Nanobody design against an ABM domain-containing protein

The surface that this nanobody covered on its target, an ABM domain-containing protein from Bacteroidota, consisted of a helical stretch, neighbouring loops and a small part of a strand. Every structure and reported effect here rests on computational prediction, not on measurement.

Target sequence: MKTLHLLFFALFTVLLSCNSDSKENLVVFVKYKTQPNKNIDAVVALKTLIGEVEKEEHFKQIKMYIDPNDNSNILLYEEWEDESYYKNEHMKTEHLQKFIGESSTFLAGPPEISFWKLNTVYE

Starting binder: QVQLVESGGGLVQPGGRLRLSCAASGFTFRKYNMQWYRQSPGTERELVAAITAYNGRADYGDSVKGRFTISRDNAKTTVYLEMNSLKPEDTATYYCSAFGYLDQYWGRGTQVTVSS

The predicted pose of the binder on its target:
Amino acid sequence: MKTLHLLFFALFTVLLSCNSDSKENLVVFVKYKTQPNKNIDAVVALKTLIGEVEKEEHFKQIKMYIDPNDNSNILLYEEWEDESYYKNEHMKTEHLQKFIGESSTFLAGPPEISFWKLNTVYE
Amino acid sequence: QVQLVESGGGLVQPGGRLRLSCAASGFTFRKYNMQWYRQSPGTERELVAAITAYNGRADYGDSVKGRFTISRDNAKTTVYLEMNSLKPEDTATYYCSAFGYLDQYWGRGTQVTVSS
Repeated sequence: MKTLHLLFFALFTVLLSCNSDSKENLVVFVKYKTQPNKNIDAVVALKTLIGEVEKEEHFKQIKMYIDPNDNSNILLYEEWEDESYYKNEHMKTEHLQKFIGESSTFLAGPPEISFWKLNTVYE
Repeated sequence: QVQLVESGGGLVQPGGRLRLSCAASGFTFRKYNMQWYRQSPGTERELVAAITAYNGRADYGDSVKGRFTISRDNAKTTVYLEMNSLKPEDTATYYCSAFGYLDQYWGRGTQVTVSS
């Protein structure tokens, strides 16, 4: 008599936790246009500003990009945990108001700002 | 409704002087950077002078530095451009501009003509 071994392999598949931080995060693109020959001044001022911005609640990251064909174009990629904080609190901070209110000697005008959500990553 | 209204342009001889004014309304003036630009036919618009909102710091285009002075009066919501030692090369339409964090406004311009 052969005894039938029923092996219940409870394969506990650890489902990949959907790390929704990047999917819940607000993505902001901020484009600056500098005055002629003011790109270095603008970058210095932006680095000073970002030094304060990194201390804010809900800050995740900023990447600064320079257009390789025209260094008067500066693009920031920003990630924030909270859209309401960005729009209602971050935009009213004294360090951001100071930056904008000092910027007419190195910026051509206000930044162009657009709001995005991550959909999909391809790697 | 936002308005920027330039005045004080006109015809002046070389070596003369003019004072431009830009009266602003419809926004919180003290929070806005103020600039003067100029444009001659067939050229791109160029920055003449700028004054910051935060600390009132002025800066100037190289061709006007030492001859022009920008100032602002927050109580009168007005920006000024004092133009001294005027040259034929200063002939242009002069535009007032205001920019804050999210927006920028332009006046319609005032003509300055420097000619004998």

At the start, the binder's first two recognition loops, CDR1 and CDR2, lay against the helix around target Gly101 and Ser104. CDR3 reached a hydrophobic patch and the loop containing target Pro110. Each mutant was made from, and compared with, the best design so far, called the baseline.

Mutant 1. Aspartate was put in place of binder Gly100, a CDR3 residue that only grazed target Ile100 and Pro110. From what the model said, the mutation likely diminished binding greatly. No reliable binding pose emerged. The added bulk, the charge or the loss of glycine's flexibility may have been hard to accommodate in this version of the loop.

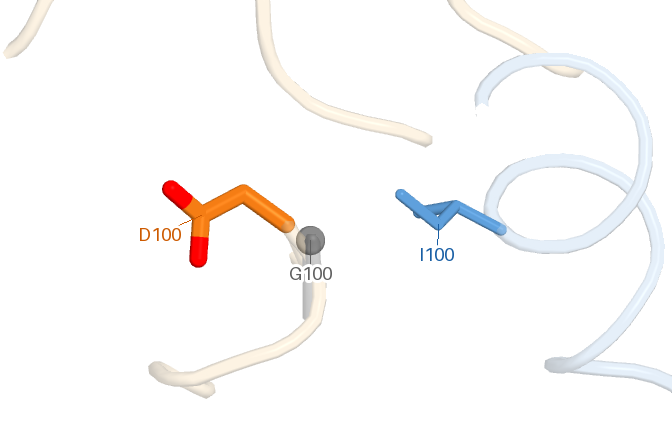
Aspartate in place of binder Gly100 near target Ile100, with the old residue gray, the new one orange and the target blue. Only one of the repeated predictions is pictured each time, with dashes for its possible hydrogen bonds; a bond that most other predictions lack is treated as absent in the text.

Mutant 2. Proline went in place of binder Ala53 in CDR2, which rested on target Gly101 and shared a backbone hydrogen bond with it. For binding, this was predicted to be detrimental. Proline kept the packing but, having no amide hydrogen to donate, could not offer the same backbone chemistry. Both it and binder Tyr54 lacked their bonds to Gly101, which probably outweighed new bonds from binder Asn33 and Gln35 to target Ser104 and Leu107, respectively.

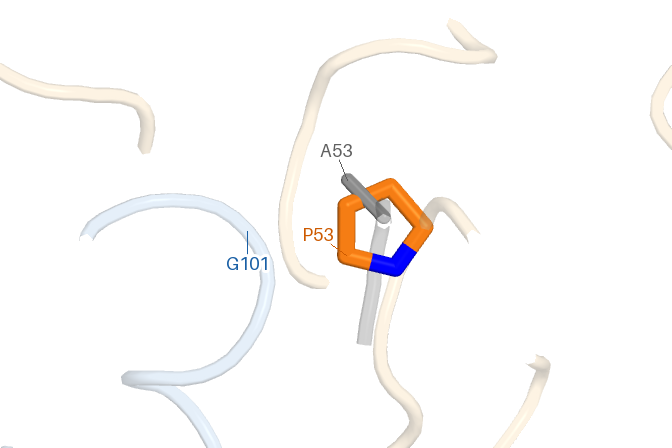
Proline in place of binder Ala53, beside target Gly101.

Mutant 3. Glycine was put in place of binder Tyr101, whose ring extended from CDR3 onto target Met91, Leu96, Ile100, Pro111 and Ile113. Given this mutation, the binder was expected to bind far worse. It could no longer be placed with confidence, suggesting that it depended on a side chain covering this hydrophobic patch.

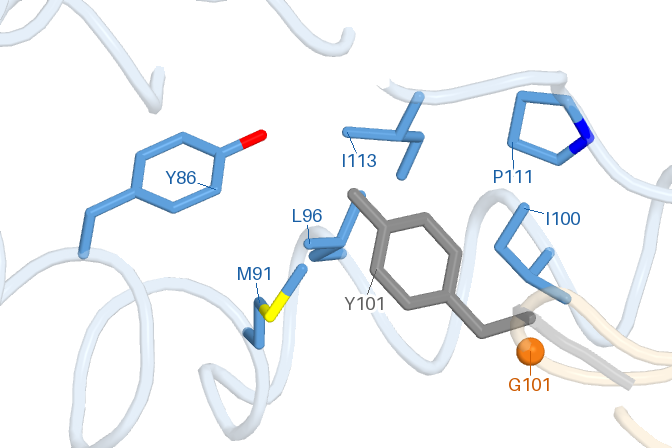
Glycine in place of binder Tyr101, overlaid on the baseline pose near target Met91, Leu96, Ile100 and Ile113.

Mutant 4. This mutant had arginine in place of binder Asn55 in CDR2 and tyrosine in place of Phe99 in CDR3. The asparagine had brushed target Glu102, while the phenylalanine lay against target Ser104, Gly109 and Pro110. According to the model, the pair likely enhanced binding, and both entered the baseline. Arg55 made no lasting contact. Tyr99 kept the ring's packing and added hydrogen bonds to the backbone of target Ser103 and Ser104 and to the Ser103 side chain. Its hydroxyl offered a plausible explanation, although neither mutation was tested alone.

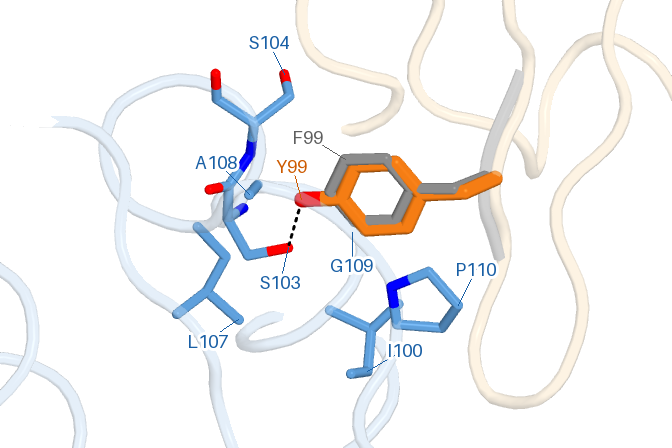
Tyrosine in place of binder Phe99, with target Ser103, Ser104, Gly109 and Pro110.

Mutant 5. Aspartate was tried in place of binder Gly100 on the updated baseline, where glycine still skimmed target Ile100 and Pro110. The modelled effect on binding was strongly detrimental. No dependable pose was found, so Arg55 and Tyr99 were apparently not enough to make aspartate acceptable.

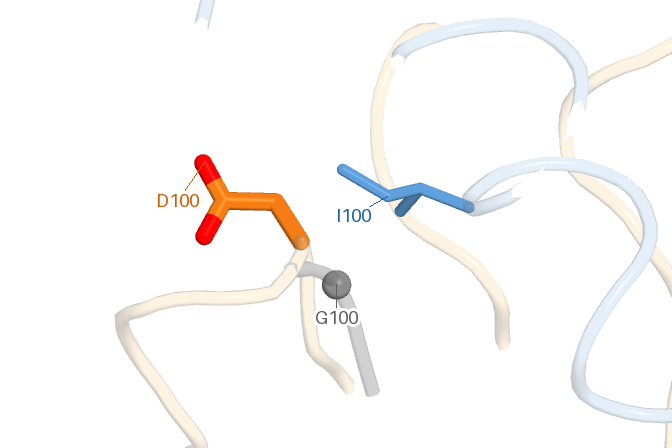
Aspartate in place of binder Gly100, next to target Ile100.

Mutant 6. Isoleucine went in place of binder Arg57, a CDR2 residue in faint contact with target Thr105. With this mutation, the binder was predicted to bind about as well as before, and the baseline kept arginine. Isoleucine touched Thr105 just as lightly, suggesting that this position was too peripheral for the change in chemistry to matter.

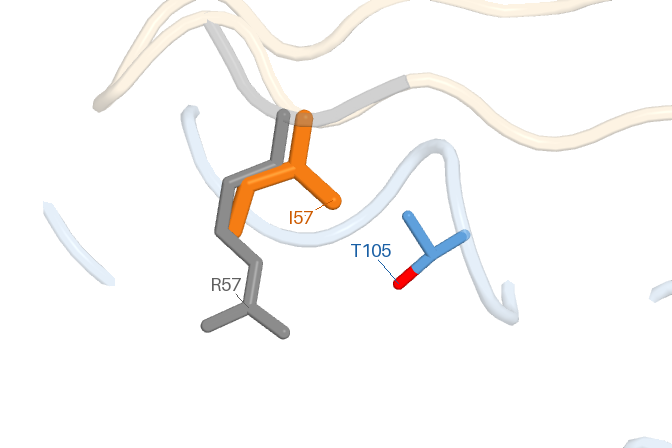
Isoleucine in place of binder Arg57, near target Thr105.

Mutant 7. Leucine was put in place of binder Ala53 and phenylalanine in place of Tyr54. Both old residues had packed against target Gly101 and formed backbone hydrogen bonds with it, and the tyrosine also lay along target Lys98 and Glu102. The model indicated that binding likely fell sharply. Leu53 still met Gly101, but Phe54 only grazed Gly101 and Glu102, the backbone bonds vanished, and binder Asn33 lost its packing on Gly101. The bulkier leucine may have held CDR2 off the helix, though the missing hydroxyl could also have mattered.

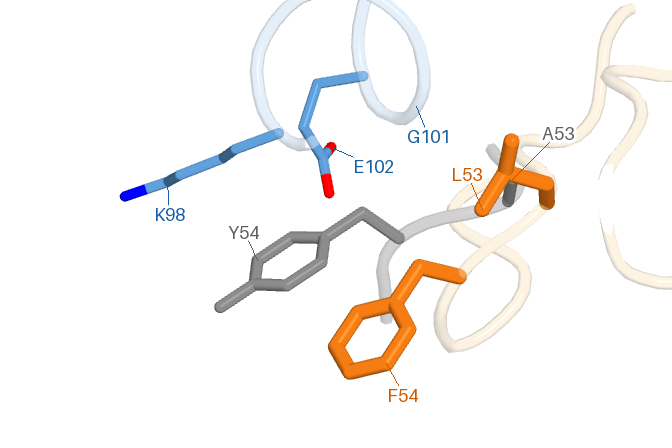
Leucine in place of binder Ala53 and phenylalanine in place of Tyr54, with target Lys98, Gly101 and Glu102.

Mutant 8. Lysine went in place of binder Gly100, which had scarcely touched target Ile100 and Pro110. For predicted binding, this was highly detrimental. The complex had no trustworthy pose, so poor accommodation of the long, positive side chain remained only a guess.

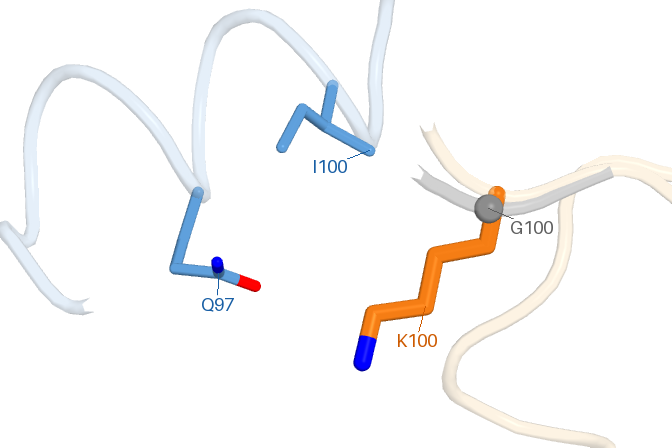
Lysine in place of binder Gly100, near target Gln97 and Ile100.

Mutant 9. CDR3 received tryptophan in place of Tyr101 and glycine in place of Leu102. The tyrosine had covered the hydrophobic patch, with the leucine joining it on target Met91 and Ile113. So altered, the binder was expected to bind much worse. Trp101 reached the same residues as tyrosine, but Gly102 merely brushed target Pro110, Pro111 and Ile113. Binder Ala50 and Asp59 also lost their packing on target Ser104 and Thr105, respectively. Either the missing leucine or the larger ring could have shifted the binder.

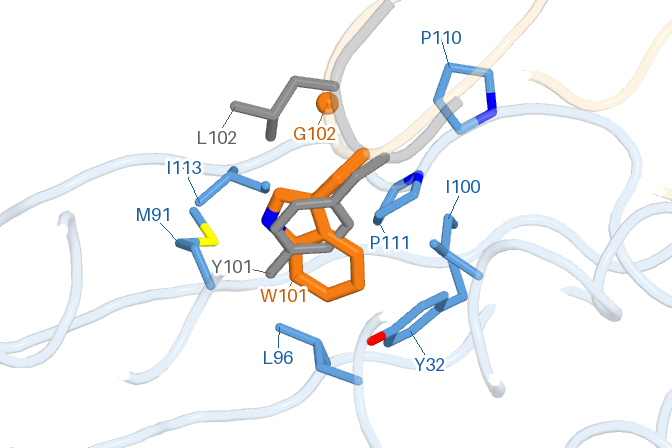
Tryptophan in place of binder Tyr101 and glycine in place of Leu102, with target Met91, Leu96, Ile100, Pro111 and Ile113.

Mutant 10. Phenylalanine went in place of binder Tyr99, which had hydrogen-bonded to target Ser103 and Ser104, and leucine in place of binder Gly100, which had grazed target Ile100 and Pro110. By the model's account, the pair likely weakened binding severely. No convincing pose remained. Because phenylalanine had supported a pose in the starting binder, leucine seemed the likelier cause.

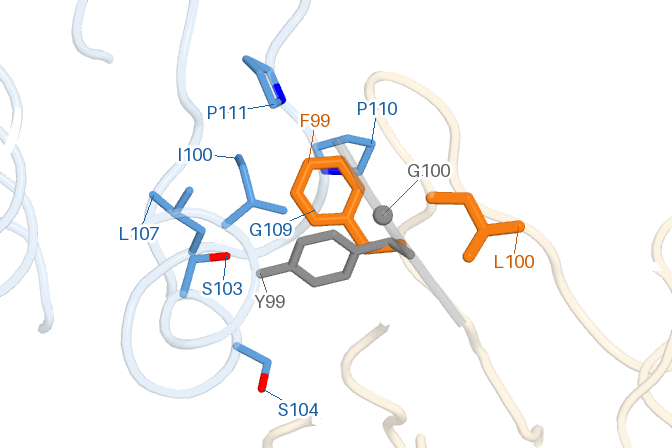
Phenylalanine in place of binder Tyr99 and leucine in place of Gly100, overlaid on the baseline pose near target Ile100, Ser103, Ser104 and Pro110.

Mutant 11. Glycine was put in place of binder Tyr99, which had bonded to target Ser103 and Ser104 and rested against Gly109 and Pro110. For binding, the mutation was computed to be very detrimental. The binder's position became uncertain, probably because ring packing and hydrogen bonding were removed together.

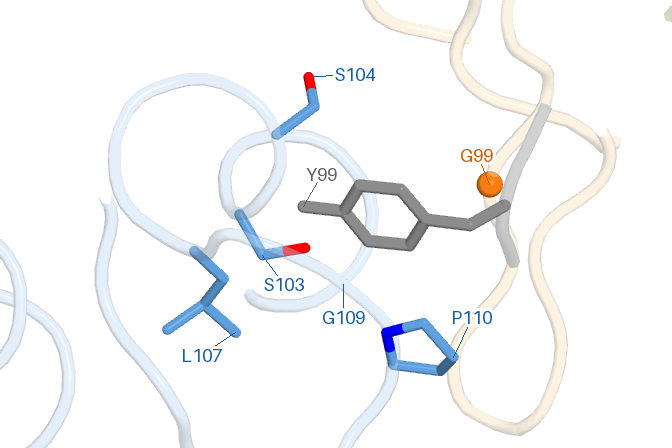
Glycine in place of binder Tyr99, with target Ser103, Ser104, Gly109 and Pro110.

Mutant 12. Tryptophan went in place of binder Tyr99, which had bridged those same target serines and the Pro110 loop. Given tryptophan, the binder was predicted to bind far worse. The new ring contacted target Ser103, Ser104, Leu107, Gly109 and Pro110 but made none of tyrosine's hydrogen bonds. Binder Ala50, Ala53 and Asp59 lost packing along the helix, suggesting that the larger ring fitted at the expense of CDR2.

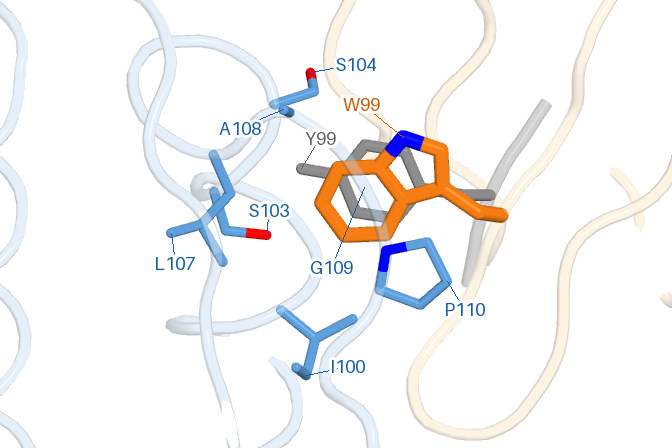
Tryptophan in place of binder Tyr99, with target Ser103, Ser104, Leu107, Gly109 and Pro110.

Mutant 13. Tyrosine was put in place of both binder Asn33 in CDR1 and Gln104 in CDR3. The asparagine had hydrogen-bonded to the backbone of target Ile100 and sat against Gly101 and Ser104, while the glutamine leaned on target Pro110. From the prediction, binding likely dropped steeply. No credible pose emerged. A ring at the closely packed binder position 33 may have crowded the helix, but the two mutations were not separated.

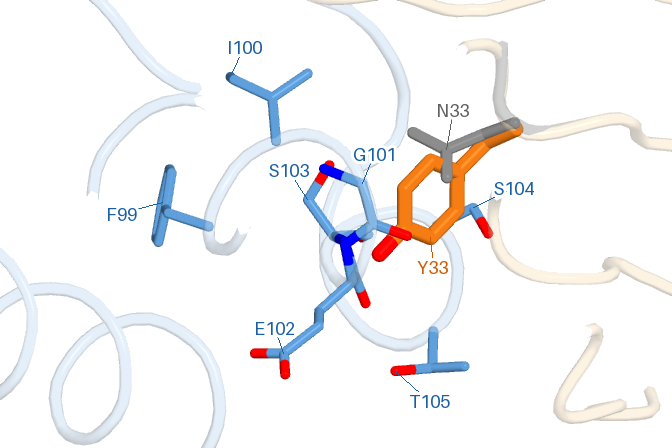
Tyrosine in place of binder Asn33, overlaid on the baseline pose near target Ile100, Gly101 and Ser104.

Mutant 14. Leucine went in place of binder Tyr101, which had covered target Met91, Leu96, Ile100, Pro111 and Ile113. For binding, this was predicted to be beneficial, and it joined the baseline. Leucine packed against only Met91, Leu96 and Ile100, while binder Asn33 gained a hydrogen bond to target Ser103. A compact hydrophobic side chain may have suited the patch and let the binder settle better, even with a shorter reach.

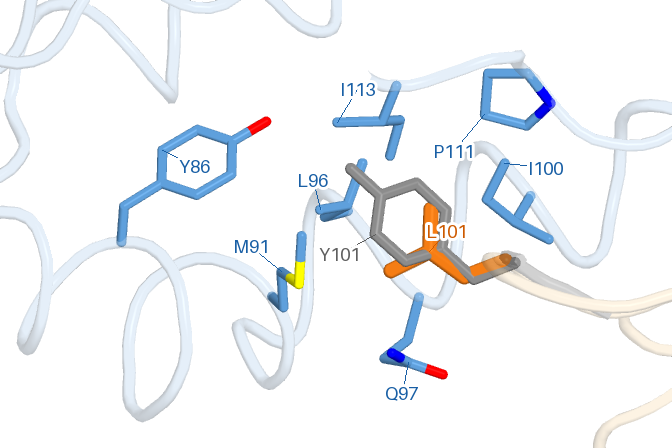
Leucine in place of binder Tyr101, with target Met91, Leu96, Ile100, Pro111 and Ile113.

Mutant 15. Leucine was put in place of binder Gly100, still in slight contact with target Ile100 and Pro110. With this mutation, the binder was expected to bind much worse. It could not be reliably positioned, perhaps because the branched, nonpolar side chain fitted poorly beside the helix.

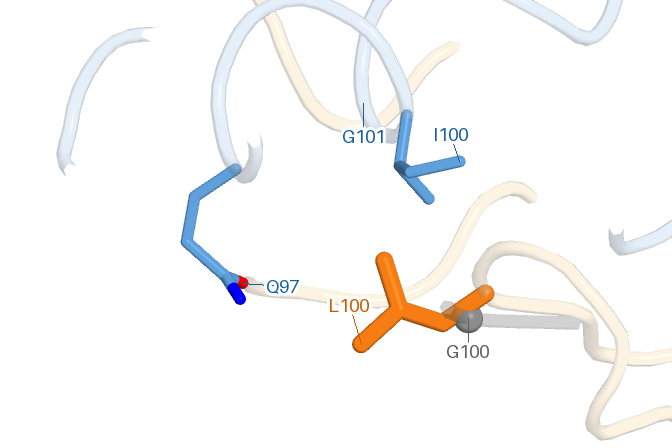
Leucine in place of binder Gly100, overlaid on the baseline pose near target Gln97, Ile100 and Gly101.

Mutant 16. Serine went in place of binder Ala53, which had packed against and bonded to target Gly101, and aspartate in place of binder Gly100, which had skimmed target Ile100 and Pro110. From what the model said, the pair likely enhanced binding, and both entered the baseline. Ser53 kept the backbone bond without the packing, and Asp100 touched the target as lightly as glycine had. Binder Leu101 gained contact with target Pro111, while binder Asn33 lost its bond to target Ser103. These contacts did not explain the gain. Aspartate had fared badly twice alongside binder Ala53 and Tyr101, so its acceptance may have depended on Ser53, Leu101 or both.

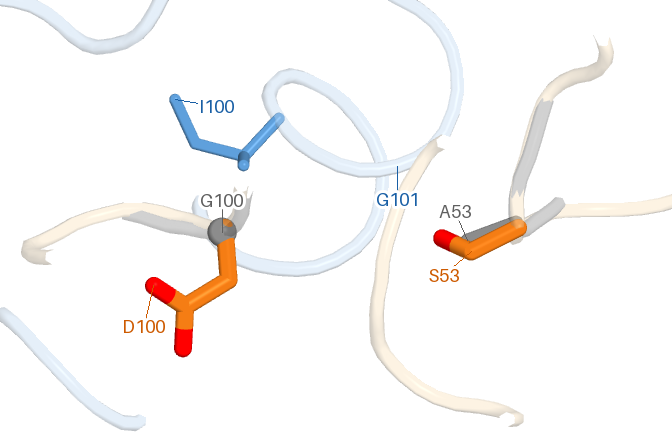
Serine in place of binder Ala53 and aspartate in place of Gly100, with target Ile100 and Gly101.

Mutant 17. Lysine was put in place of binder Tyr54, which had lain across target Lys98, Gly101 and Glu102. For binding, the predicted effect was detrimental. Lysine kept the backbone bond to Gly101 and the packing on Gly101 and Glu102, but lost Lys98. The ring probably covered the helix better, and repulsion between the two lysines may have contributed.

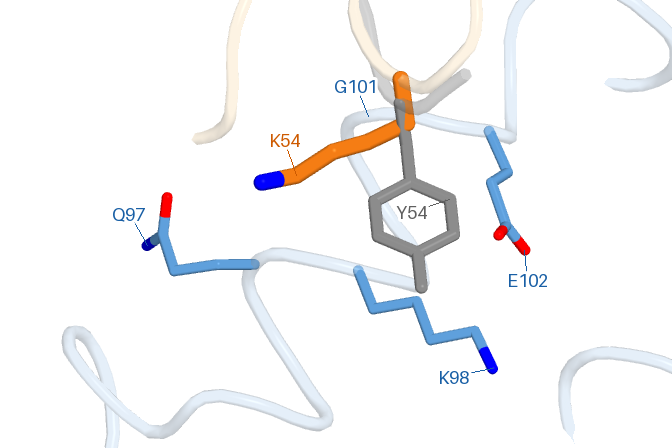
Lysine in place of binder Tyr54, with target Lys98, Gly101 and Glu102.

The best design was mutant 16, which differed from the starting binder by Ser53, Arg55, Tyr99, Asp100 and Leu101. Its interface was modelled with confidence, and it was predicted to bind far better than the start.

Final binder: QVQLVESGGGLVQPGGRLRLSCAASGFTFRKYNMQWYRQSPGTERELVAAITSYRGRADYGDSVKGRFTISRDNAKTTVYLEMNSLKPEDTATYYCSAYDLLDQYWGRGTQVTVSS

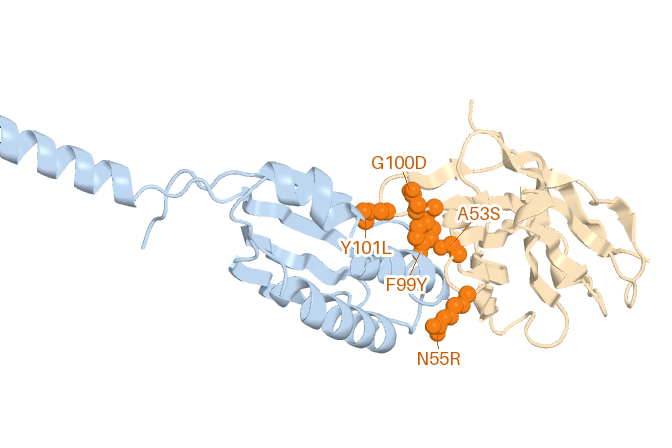
The final complex, with the target pale blue, the binder pale orange and side chains that differ from the start as orange spheres.

Overall, the predictions favored a CDR3 with tyrosine at binder position 99, where a ring could pack against target Gly109 and Pro110 while a hydroxyl bonded around Ser103 and Ser104. Neither glycine nor tryptophan could stand in for it. At binder position 101 they favored a medium-sized hydrophobic side chain, leucine, over target Met91, Leu96 and Ile100, with binder Leu102 retained beside it.

Along the helix, they favored binder Asn33, a small alanine or serine at 53 and tyrosine at 54, preserving hydrogen bonds to the backbone of target Ile100 and Gly101. Binder Tyr37 bonded to the backbone of target Ala108, and binder Asp59 formed a salt bridge with target Lys38, though neither was varied.

The predictions argued against proline at binder position 53, lysine at 54 and glycine at 101. Bulky residues at 33 or 53 were suspect too, but were tried only alongside other mutations. Binder position 100 called for particular care despite its faint contacts: glycine was tolerated, leucine and lysine were disfavored, and aspartate was accepted only in the design that also carried Ser53 and Leu101.